How does a helical binder hold a surface that mixes exposed rings, small hydroxyl groups and positive charge? That is the problem posed by this site on an HTH HARE-type domain-containing protein from Iamiaceae, where tyrosine, proline, serine and threonine lie near arginine-rich loops. Structures and changes in binding alike are computed from modelled interfaces, and nothing is measured.

Target sequence: MSFTDTIRRLEEALDERRLELAEAAAAFRAAELELASVRAVAAGAGPGTLTRMSRTDAILAVLRRAGTTMSPSEITSALHAAGRSDGYPSVTATLSYLLKASVVQRPARGRYLAV

Starting binder, a 94-residue minibinder: GSSSESDDEIEARFDPPFRQIEAALERGDDRAAIALLRRAVRRFLRFVAEDDVDSAATRSIKISMLDIIDDLRDGDADDDEADQLFRLRRALQS

This is the structural model for those sequences.
């Protein structure tokens, strides 16, 4: 009676800790990505520079500075970190235009790269 | 003029649905992406019909939804999913 119930309680507690660890790891990785995005913007443009650009130019600046592919969420977050307020739909619509103009590439689903 | 809602407010309504769809696409869960997209499209068309608004925000949302539909059609959609995507495309373009 008590050993079986005790084992069950310990297994449930371990599962709970496993979920907490996974959530913390995800939050840490999200913070790392945000910090890297902000550092990339700061290193290249200085504060306020992206806020004066057109949406097109700001997206290109973000992509060129990143030097790697980015998702629309990552691009939008980088723009917001730089002080812009561009909405996700405006960013994705602009990316569609830039793709048609061959100014950006889409090497994989949802990943964009400056040409 | 004056309107009840700005372009920024309109886009903000759809930021969370779009981010959810993106996450599903990134993990390769096209079935979930289609379900989420269908819900977002229904909400968008209801919103547009009620306000009769044709703005930069609504055009951006529409373009983004059409792009996602095309990407999903190029994937591994089964017959039922392809039919759903076709209906969504027609609804957005009508």
């Amino acid at each position: 009676m008590s050993f079986t119930d005790t084992i069950r309680r310990l297994e449930e507690a371990l599962d709970e800790r496993r979920l907490e660890l996974a959530e913390a790891a995800a939050a840490f990785r999200a913070a790392e990505l945000e910090l890297a995005s902000v550092r990339a913007v700061a290193a290249g443009a200085g504060p306020g520079t992206l806020t004066r650009m057109s949406r097109t130019d700001a997206i290109l600046a973000v992509l060129r500075r990143a030097g790697t592919t980015m998702s629309p969420s990552e691009i939008t977050s980088a723009l917001h970190a730089a002080g812009r307020s561009d909405g996700y739909p405006s960013v994705t619509a602009t990316l569609s235009y830039l793709l048609k103009a061959s100014v950006v590439q889409r090497p994989a689903r949802g990943r964009y790269l400056a040409v | 003029g004056s309107s009840s809602e700005s372009d920024d407010e309109i886009e903000a309504r759809f930021d969370p649905p779009f981010r959810q769809i993106e996450a599903a696409l990134e993990r390769g869960d096209d079935r979930a992406a289609i379900a989420l997209l269908r819900r977002a499209v229904r909400r968008f068309l209801r919103f547009v019909a009620e306000d009769d608004v044709d703005s930069a925000a609504t055009r951006s949302i529409k373009i983004s939804m059409l792009d996602i539909i095309d990407d999903l059609r190029d994937g591994d959609a089964d017959d039922d999913e392809a039919d759903q995507l076709f209906r969504l495309r027609r609804a957005l373009q009508s």

At the start, the binder's first helix runs past the target's Ser71, Ser73 and Gly87 to Ser90. Its third helix crosses the target's Pro89, Thr92 and Ala93, and acidic residues on its second and third helices meet the target's Arg106 and Arg109. Each mutant is made from, and compared with, the best design so far, the incumbent.

For D15M/G75D, the predicted consequence for complex formation is a large loss. In the binder's first helix, Met15 still lies against the target's Tyr88 but lacks the hydrogen bond that Asp15 makes to its backbone. Binder Glu11 also loses its bond to the backbone of target Ser90, while Asp75, in a binder loop, finds no lasting partner. The lost bonds may contribute, but the two substitutions cannot be separated.

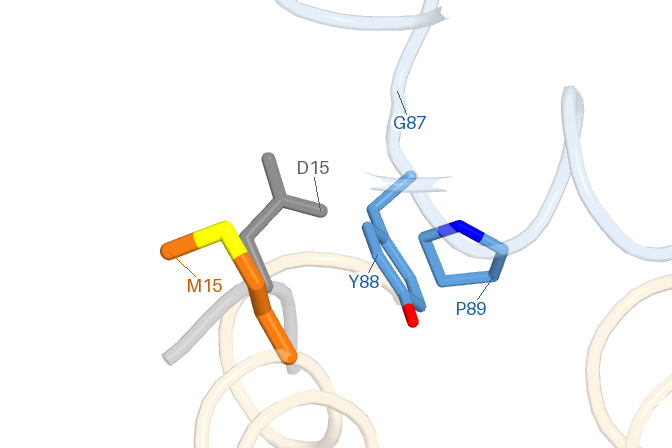
D15M near the target's Gly87, Tyr88 and Pro89, with the old side chain gray, the new one orange and target residues blue. Only one of the repeated predictions is pictured each time, with dashes for its possible hydrogen bonds; the text follows the consensus of the predictions, so the two can differ.

Binding is next modelled for S60A/A77L, and the result is a gain. Ala60, in the binder's third helix, touches the target's Pro89 as serine does, and loop position 77 stays away from the interface. Binder Asp67 picks up contact with target Ser96 and a hydrogen bond to Tyr112, while binder Asp15 loses its backbone partner. Alanine favors helices and suits a nonpolar ring, though either substitution could be responsible. Both are carried forward.

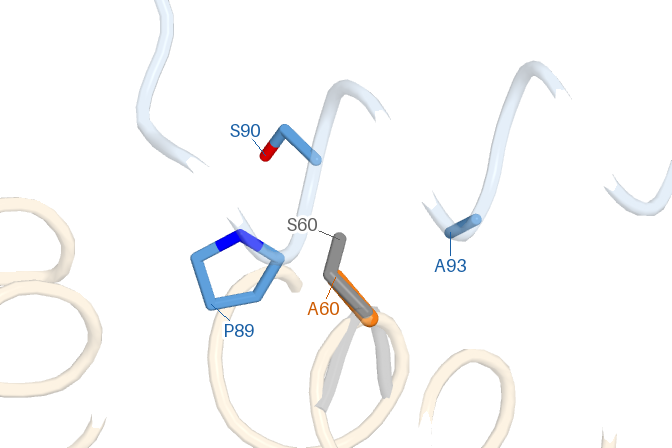
S60A with the target's Pro89, Ser90 and Ala93, the old binder superposed on the new pose.

After D30G/A60P/D67A, the binder is expected to lose affinity. Gly30, in the second helix, gives up a salt bridge to the target's Arg109. Ala67 gives up another to target Arg106, along with hydrogen bonds to Ser96 and Tyr112. Pro60 keeps contact with target Pro89 but may strain its helix, and binder Asp71 loses its bonds to Arg109. Weaker charge pairing is a plausible cause, although no substitution is isolated.

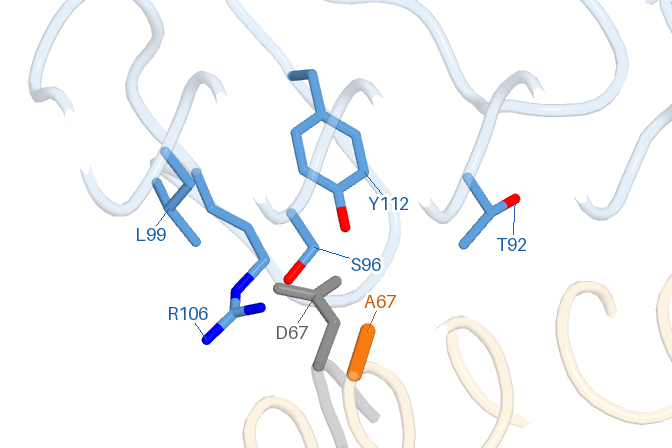
D67A among the target's Thr92, Ser96, Leu99, Arg106 and Tyr112.

The model suggests that D15T enhances recognition of the target. In the incumbent, binder Asp15 only grazes the target's Tyr88 and Pro89, whereas Thr15 settles against Tyr88. A compact, uncharged side chain with a methyl group probably suits the ring better than a carboxylate that has lost its hydrogen bond. Thr15 joins the incumbent.

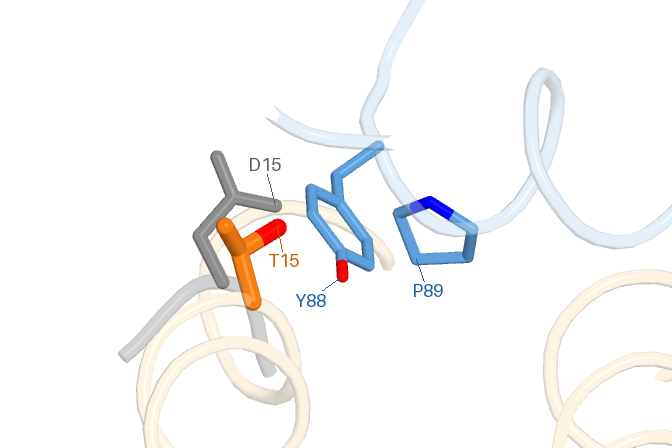
D15T beside the target's Tyr88 and Pro89.

Consider D74K/G75K. Relative to the incumbent, predicted affinity is greatly lowered. At the end of the binder's third helix, Lys74 abandons the salt bridge from Asp74 to the target's Arg106. Lys75 puts a positive charge beside target Arg109, which glycine only brushes, and binder Asp71 loses its hydrogen bond to the backbone of target Gly110. Together the lysines appear to replace attraction with repulsion.

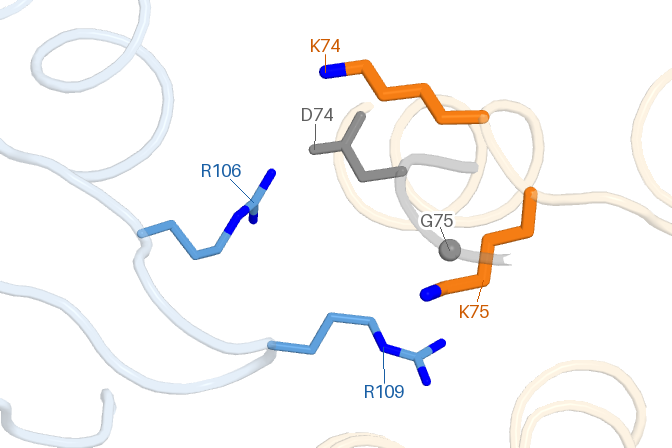
D74K/G75K with the target's Arg106 and Arg109.

D71N brings a large computed loss in complex formation. Asp71, in the binder's third helix, forms salt bridges with the target's Arg106 and Arg109, bonds to Arg109 through its own backbone, and hydrogen-bonds to the backbone of target Gly110. Asn71 merely rests against Arg106, and binder Leu72 loses its backbone bond to Arg109 too. Since asparagine is almost the same size, the missing charge is the likely cause.

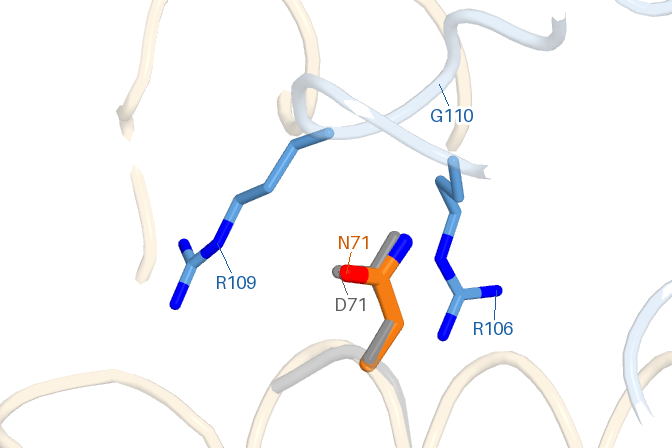
D71N with the target's Arg106, Arg109 and Gly110, the old binder superposed on the new pose.

For D70I, modelled binding falls far below that of the incumbent. The mutant cannot be placed reliably on the target, so there are no new contacts to read. Binder Asp70, in the third helix, has only a glancing contact with the target's Arg106, which does not explain so large an effect. Its charge may help from a distance.

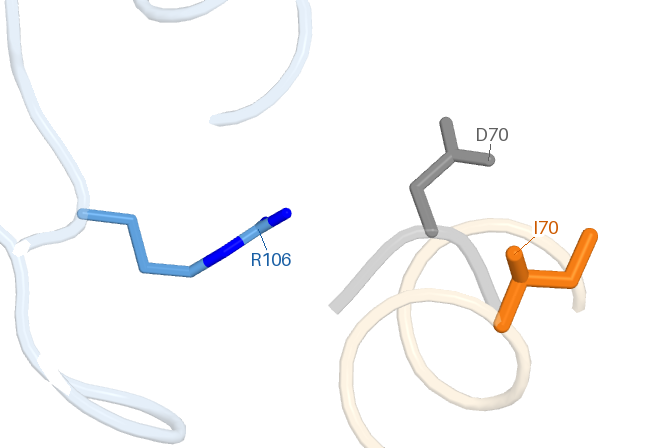
D70I near the target's Arg106, the mutant superposed on the incumbent's pose.

After E22V/D71E, the binder is predicted to show a steep loss in affinity. Glu22, in its first helix, hydrogen-bonds to the target's Ser71, Ser73 and Tyr88, whereas Val22 only leans on target Pro72. Binder Glu71 keeps the salt bridge to target Arg106 and the bond to Gly110 but loses the bridge to Arg109, and binder Asp74 parts from Arg106. Both the missing carboxylate at 22 and the longer reach at 71 may contribute.

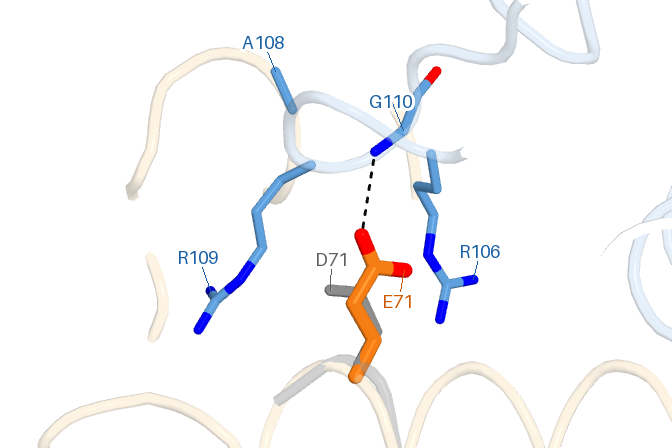
D71E with the target's Arg106, Ala108, Arg109 and Gly110, the old binder superposed on the new pose.

According to the model, E11L strongly hinders recognition of the target. Leu11, in the binder's first helix, preserves contact with the target's Pro89 but cannot replace the hydrogen bonds from Glu11 to the side chain and backbone of target Ser90. Nonpolar contact alone seems insufficient here.

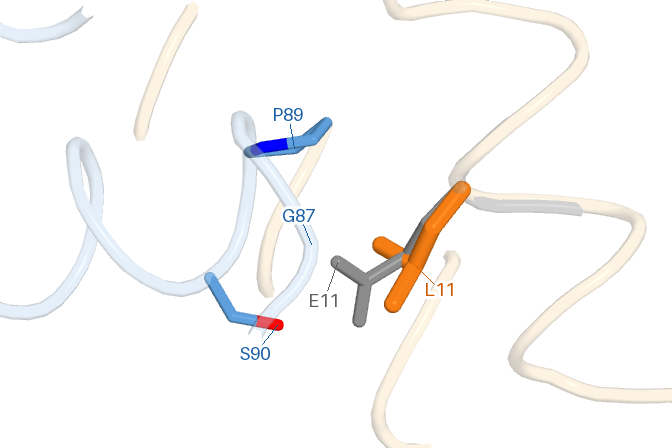
E11L with the target's Gly87, Pro89 and Ser90, the old binder superposed on the new pose.

Take D71W, for which computed affinity is much lower than the incumbent's. Binder Trp71 spreads over the target's Arg106, Arg109, Gly110 and Tyr112, but makes none of the aspartate's salt bridges or hydrogen bonds. Binder Leu25 also leaves Arg109, and binder Asp67 loses its bond to Tyr112. A broad aromatic surface apparently cannot stand in for a well-placed charge.

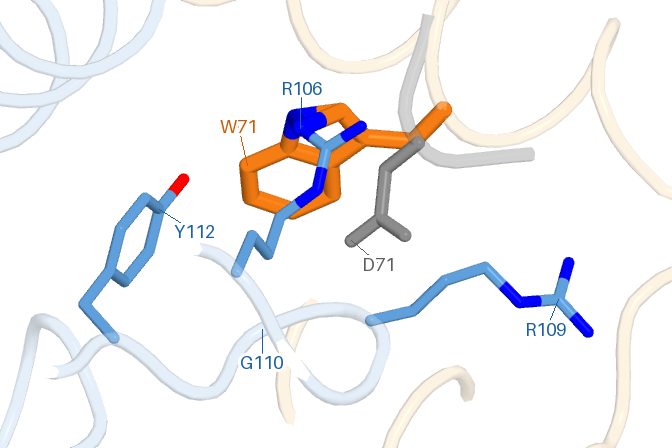
D71W among the target's Arg106, Arg109, Gly110 and Tyr112.

For G1S/S64A/I68V, the predicted consequence for complex formation is a gain. In the binder's third helix, Ser64 hydrogen-bonds to the target's Thr92 and to the backbone of Pro89 and Ala93, while Ala64 simply nestles against Thr92. Binder positions 1 and 68 have no persistent target contact before or after. Those hydrogen bonds thus look dispensable, perhaps because a methyl group is easier to bury than a hydroxyl, though the gain belongs to the set. All three substitutions enter the incumbent.

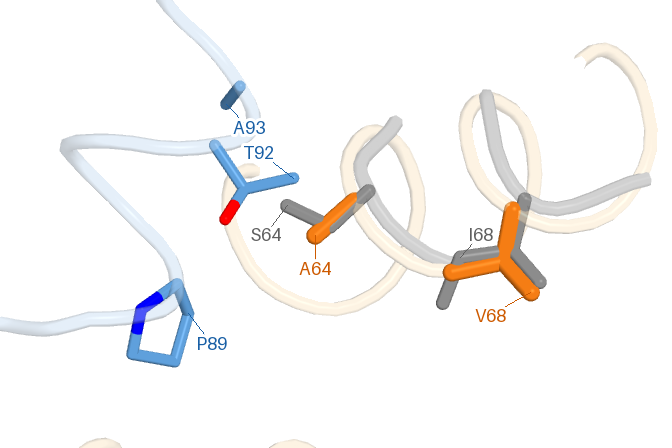
S64A/I68V with the target's Pro89, Thr92 and Ala93.

Binding computed for E11A/E22Q/D70K shows a large loss relative to the incumbent, and no dependable arrangement of the complex emerges. Binder Ala11 has no polar group for the target's Ser90, Gln22 removes the charge facing target Ser71, Ser73 and Tyr88, and Lys70 reverses the charge near target Arg106. Any of these could contribute.

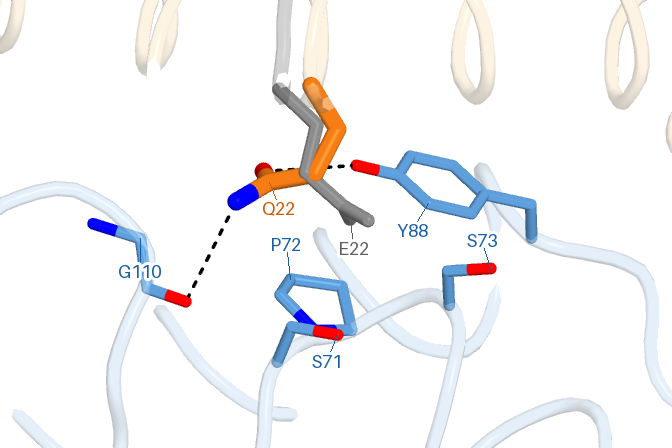
E22Q with the target's Ser71, Pro72, Ser73, Tyr88 and Gly110.

After E11N/D30W/D71E, expected affinity drops sharply, and the binder's position on the target is uncertain. Asn11 shortens the side chain that reaches the target's Ser90, Trp30 removes an acidic partner of target Arg109, and Glu71 lengthens another. With no trustworthy contacts, the loss cannot be assigned among them.

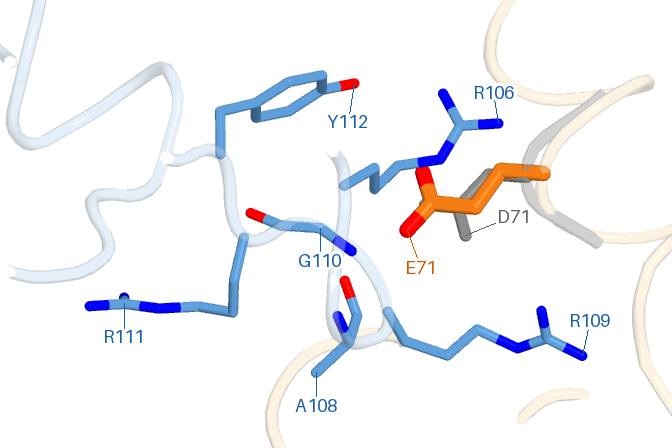
D71E with the target's Arg106 and Ala108 to Tyr112, the mutant superposed on the incumbent's pose.

The model suggests that I61K severely hinders recognition, and it finds no convincing docked structure. In the incumbent, Ile61 of the binder's third helix rests on the target's Pro89. A branched hydrocarbon plausibly fits that ring better than a flexible chain whose charged tip needs water.

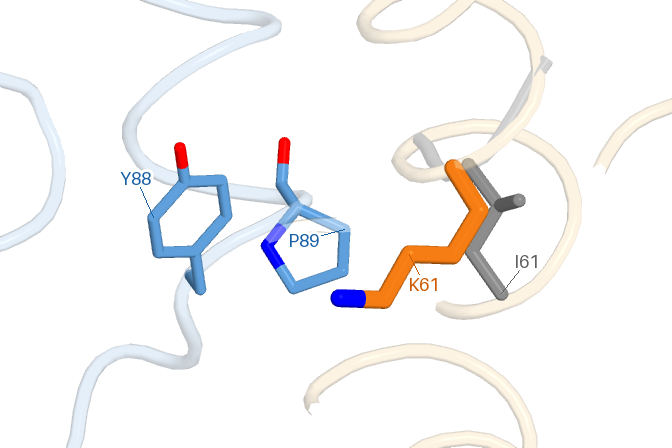
I61K near the target's Tyr88 and Pro89, the mutant superposed on the incumbent's pose.

Consider I61R/D71L. Predicted affinity is greatly lowered, again without a reliable placement. Binder Arg61 brings charge to the position facing the target's Pro89, and Leu71 removes the carboxylate shared by target Arg106 and Arg109. Each resembles a substitution that is unfavorable alone, but their shares here are unknown.

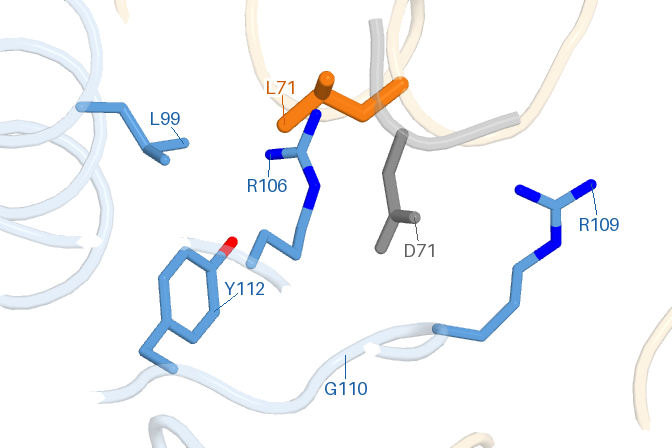
D71L with the target's Leu99, Arg106, Arg109, Gly110 and Tyr112, the mutant superposed on the incumbent's pose.

E11K/R19Y gives a computed loss in complex formation. Binder Lys11 keeps contact with the target's Pro89 and a hydrogen bond to Ser90, but loses the bond to that serine's backbone and approaches the like charge of target Arg55. Further along the binder's first helix, Tyr19 touches target Tyr88, as Arg19 does, and also Ser73. The surviving hydrogen bond may explain why the loss is milder than with E11L, though Tyr19 could also play a part.

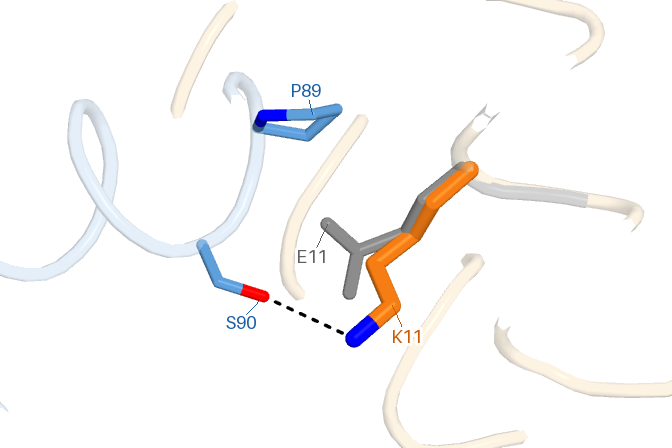
E11K with the target's Pro89 and Ser90, the old binder superposed on the new pose.

When binding is modelled for L25N/A60G/I61L, the result is a large loss. Asn25, in the binder's first helix, keeps leucine's contact with the target's Arg109 and adds a hydrogen bond. Gly60 stays at the edge of the interface, and Leu61 still meets target Pro89. Elsewhere, binder Thr15 slips from target Tyr88 to Pro89, and binder Glu26 loses its salt bridge to target Arg111. The substituted residues' own contacts explain little, but glycine may loosen the third helix, or leucine may alter the fit.

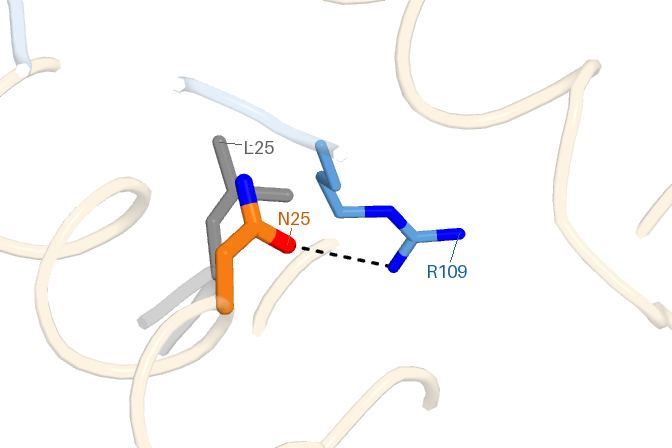
L25N beside the target's Arg109, the old binder superposed on the new pose.

After L25M/E26T/D67E, the binder is predicted to show about the same affinity as the incumbent. Met25 keeps the contact with the target's Arg109, while Thr26 gives up the salt bridge to target Arg111. Binder Glu67 retains its bonds to target Arg106 and Tyr112, adds a hydrogen bond to Ser96 and reaches Thr92. These changes may offset one another, or each may matter little. The incumbent stays.

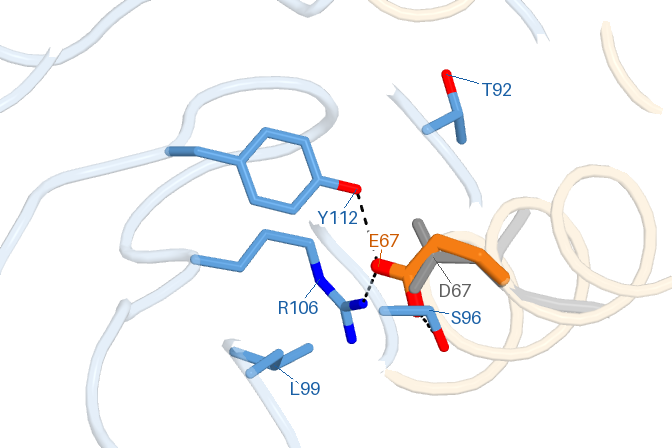
D67E among the target's Thr92, Ser96, Leu99, Arg106 and Tyr112.

The best design overall carries G1S/D15T/S60A/S64A/I68V/A77L. It is predicted to bind far better than the starting binder, and its interface is modelled with confidence.

Final sequence: SSSSESDDEIEARFTPPFRQIEAALERGDDRAAIALLRRAVRRFLRFVAEDDVDSAATRAIKIAMLDVIDDLRDGDLDDDEADQLFRLRRALQS

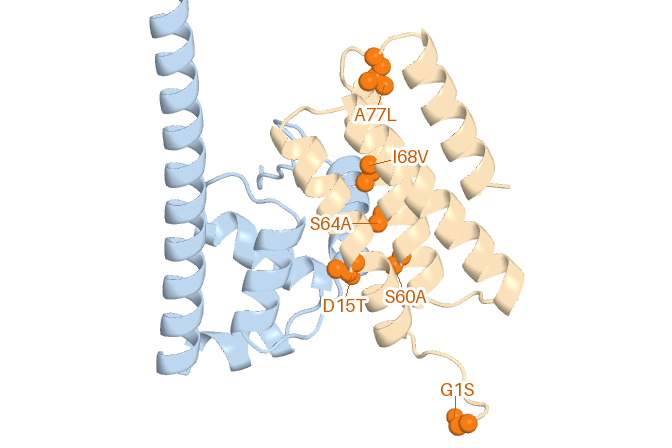
The final complex, with the target pale blue, the binder pale orange and side chains that differ from the start as orange spheres.

The predictions favor a binder that presents an acidic face to the target's Arg106 and Arg109. Binder Asp71 is the clearest requirement, since neither an amide nor an aromatic ring replaces it. Binder Asp30, Asp74 and either aspartate or glutamate at 67 supply further salt bridges, and Asp70 is worth keeping despite its slight contact. On the binder's first helix, the model favors Glu11 for the target's Ser90 and, on less direct evidence, Glu22 for target Ser71, Ser73 and Tyr88.

Around the target's Tyr88, Pro89, Thr92 and Ala93, the predictions favor uncharged, mostly nonpolar binder side chains. Thr15 and Ile61 have direct support, Ala60 and Ala64 arrive with other substitutions, and Phe18 and Ile63 make contact but are untested. The changes to avoid are positive charge near the target's arginines or at binder position 61, hydrocarbon in place of the carboxylates at 11, 70 and 71, and possibly proline or glycine at 60.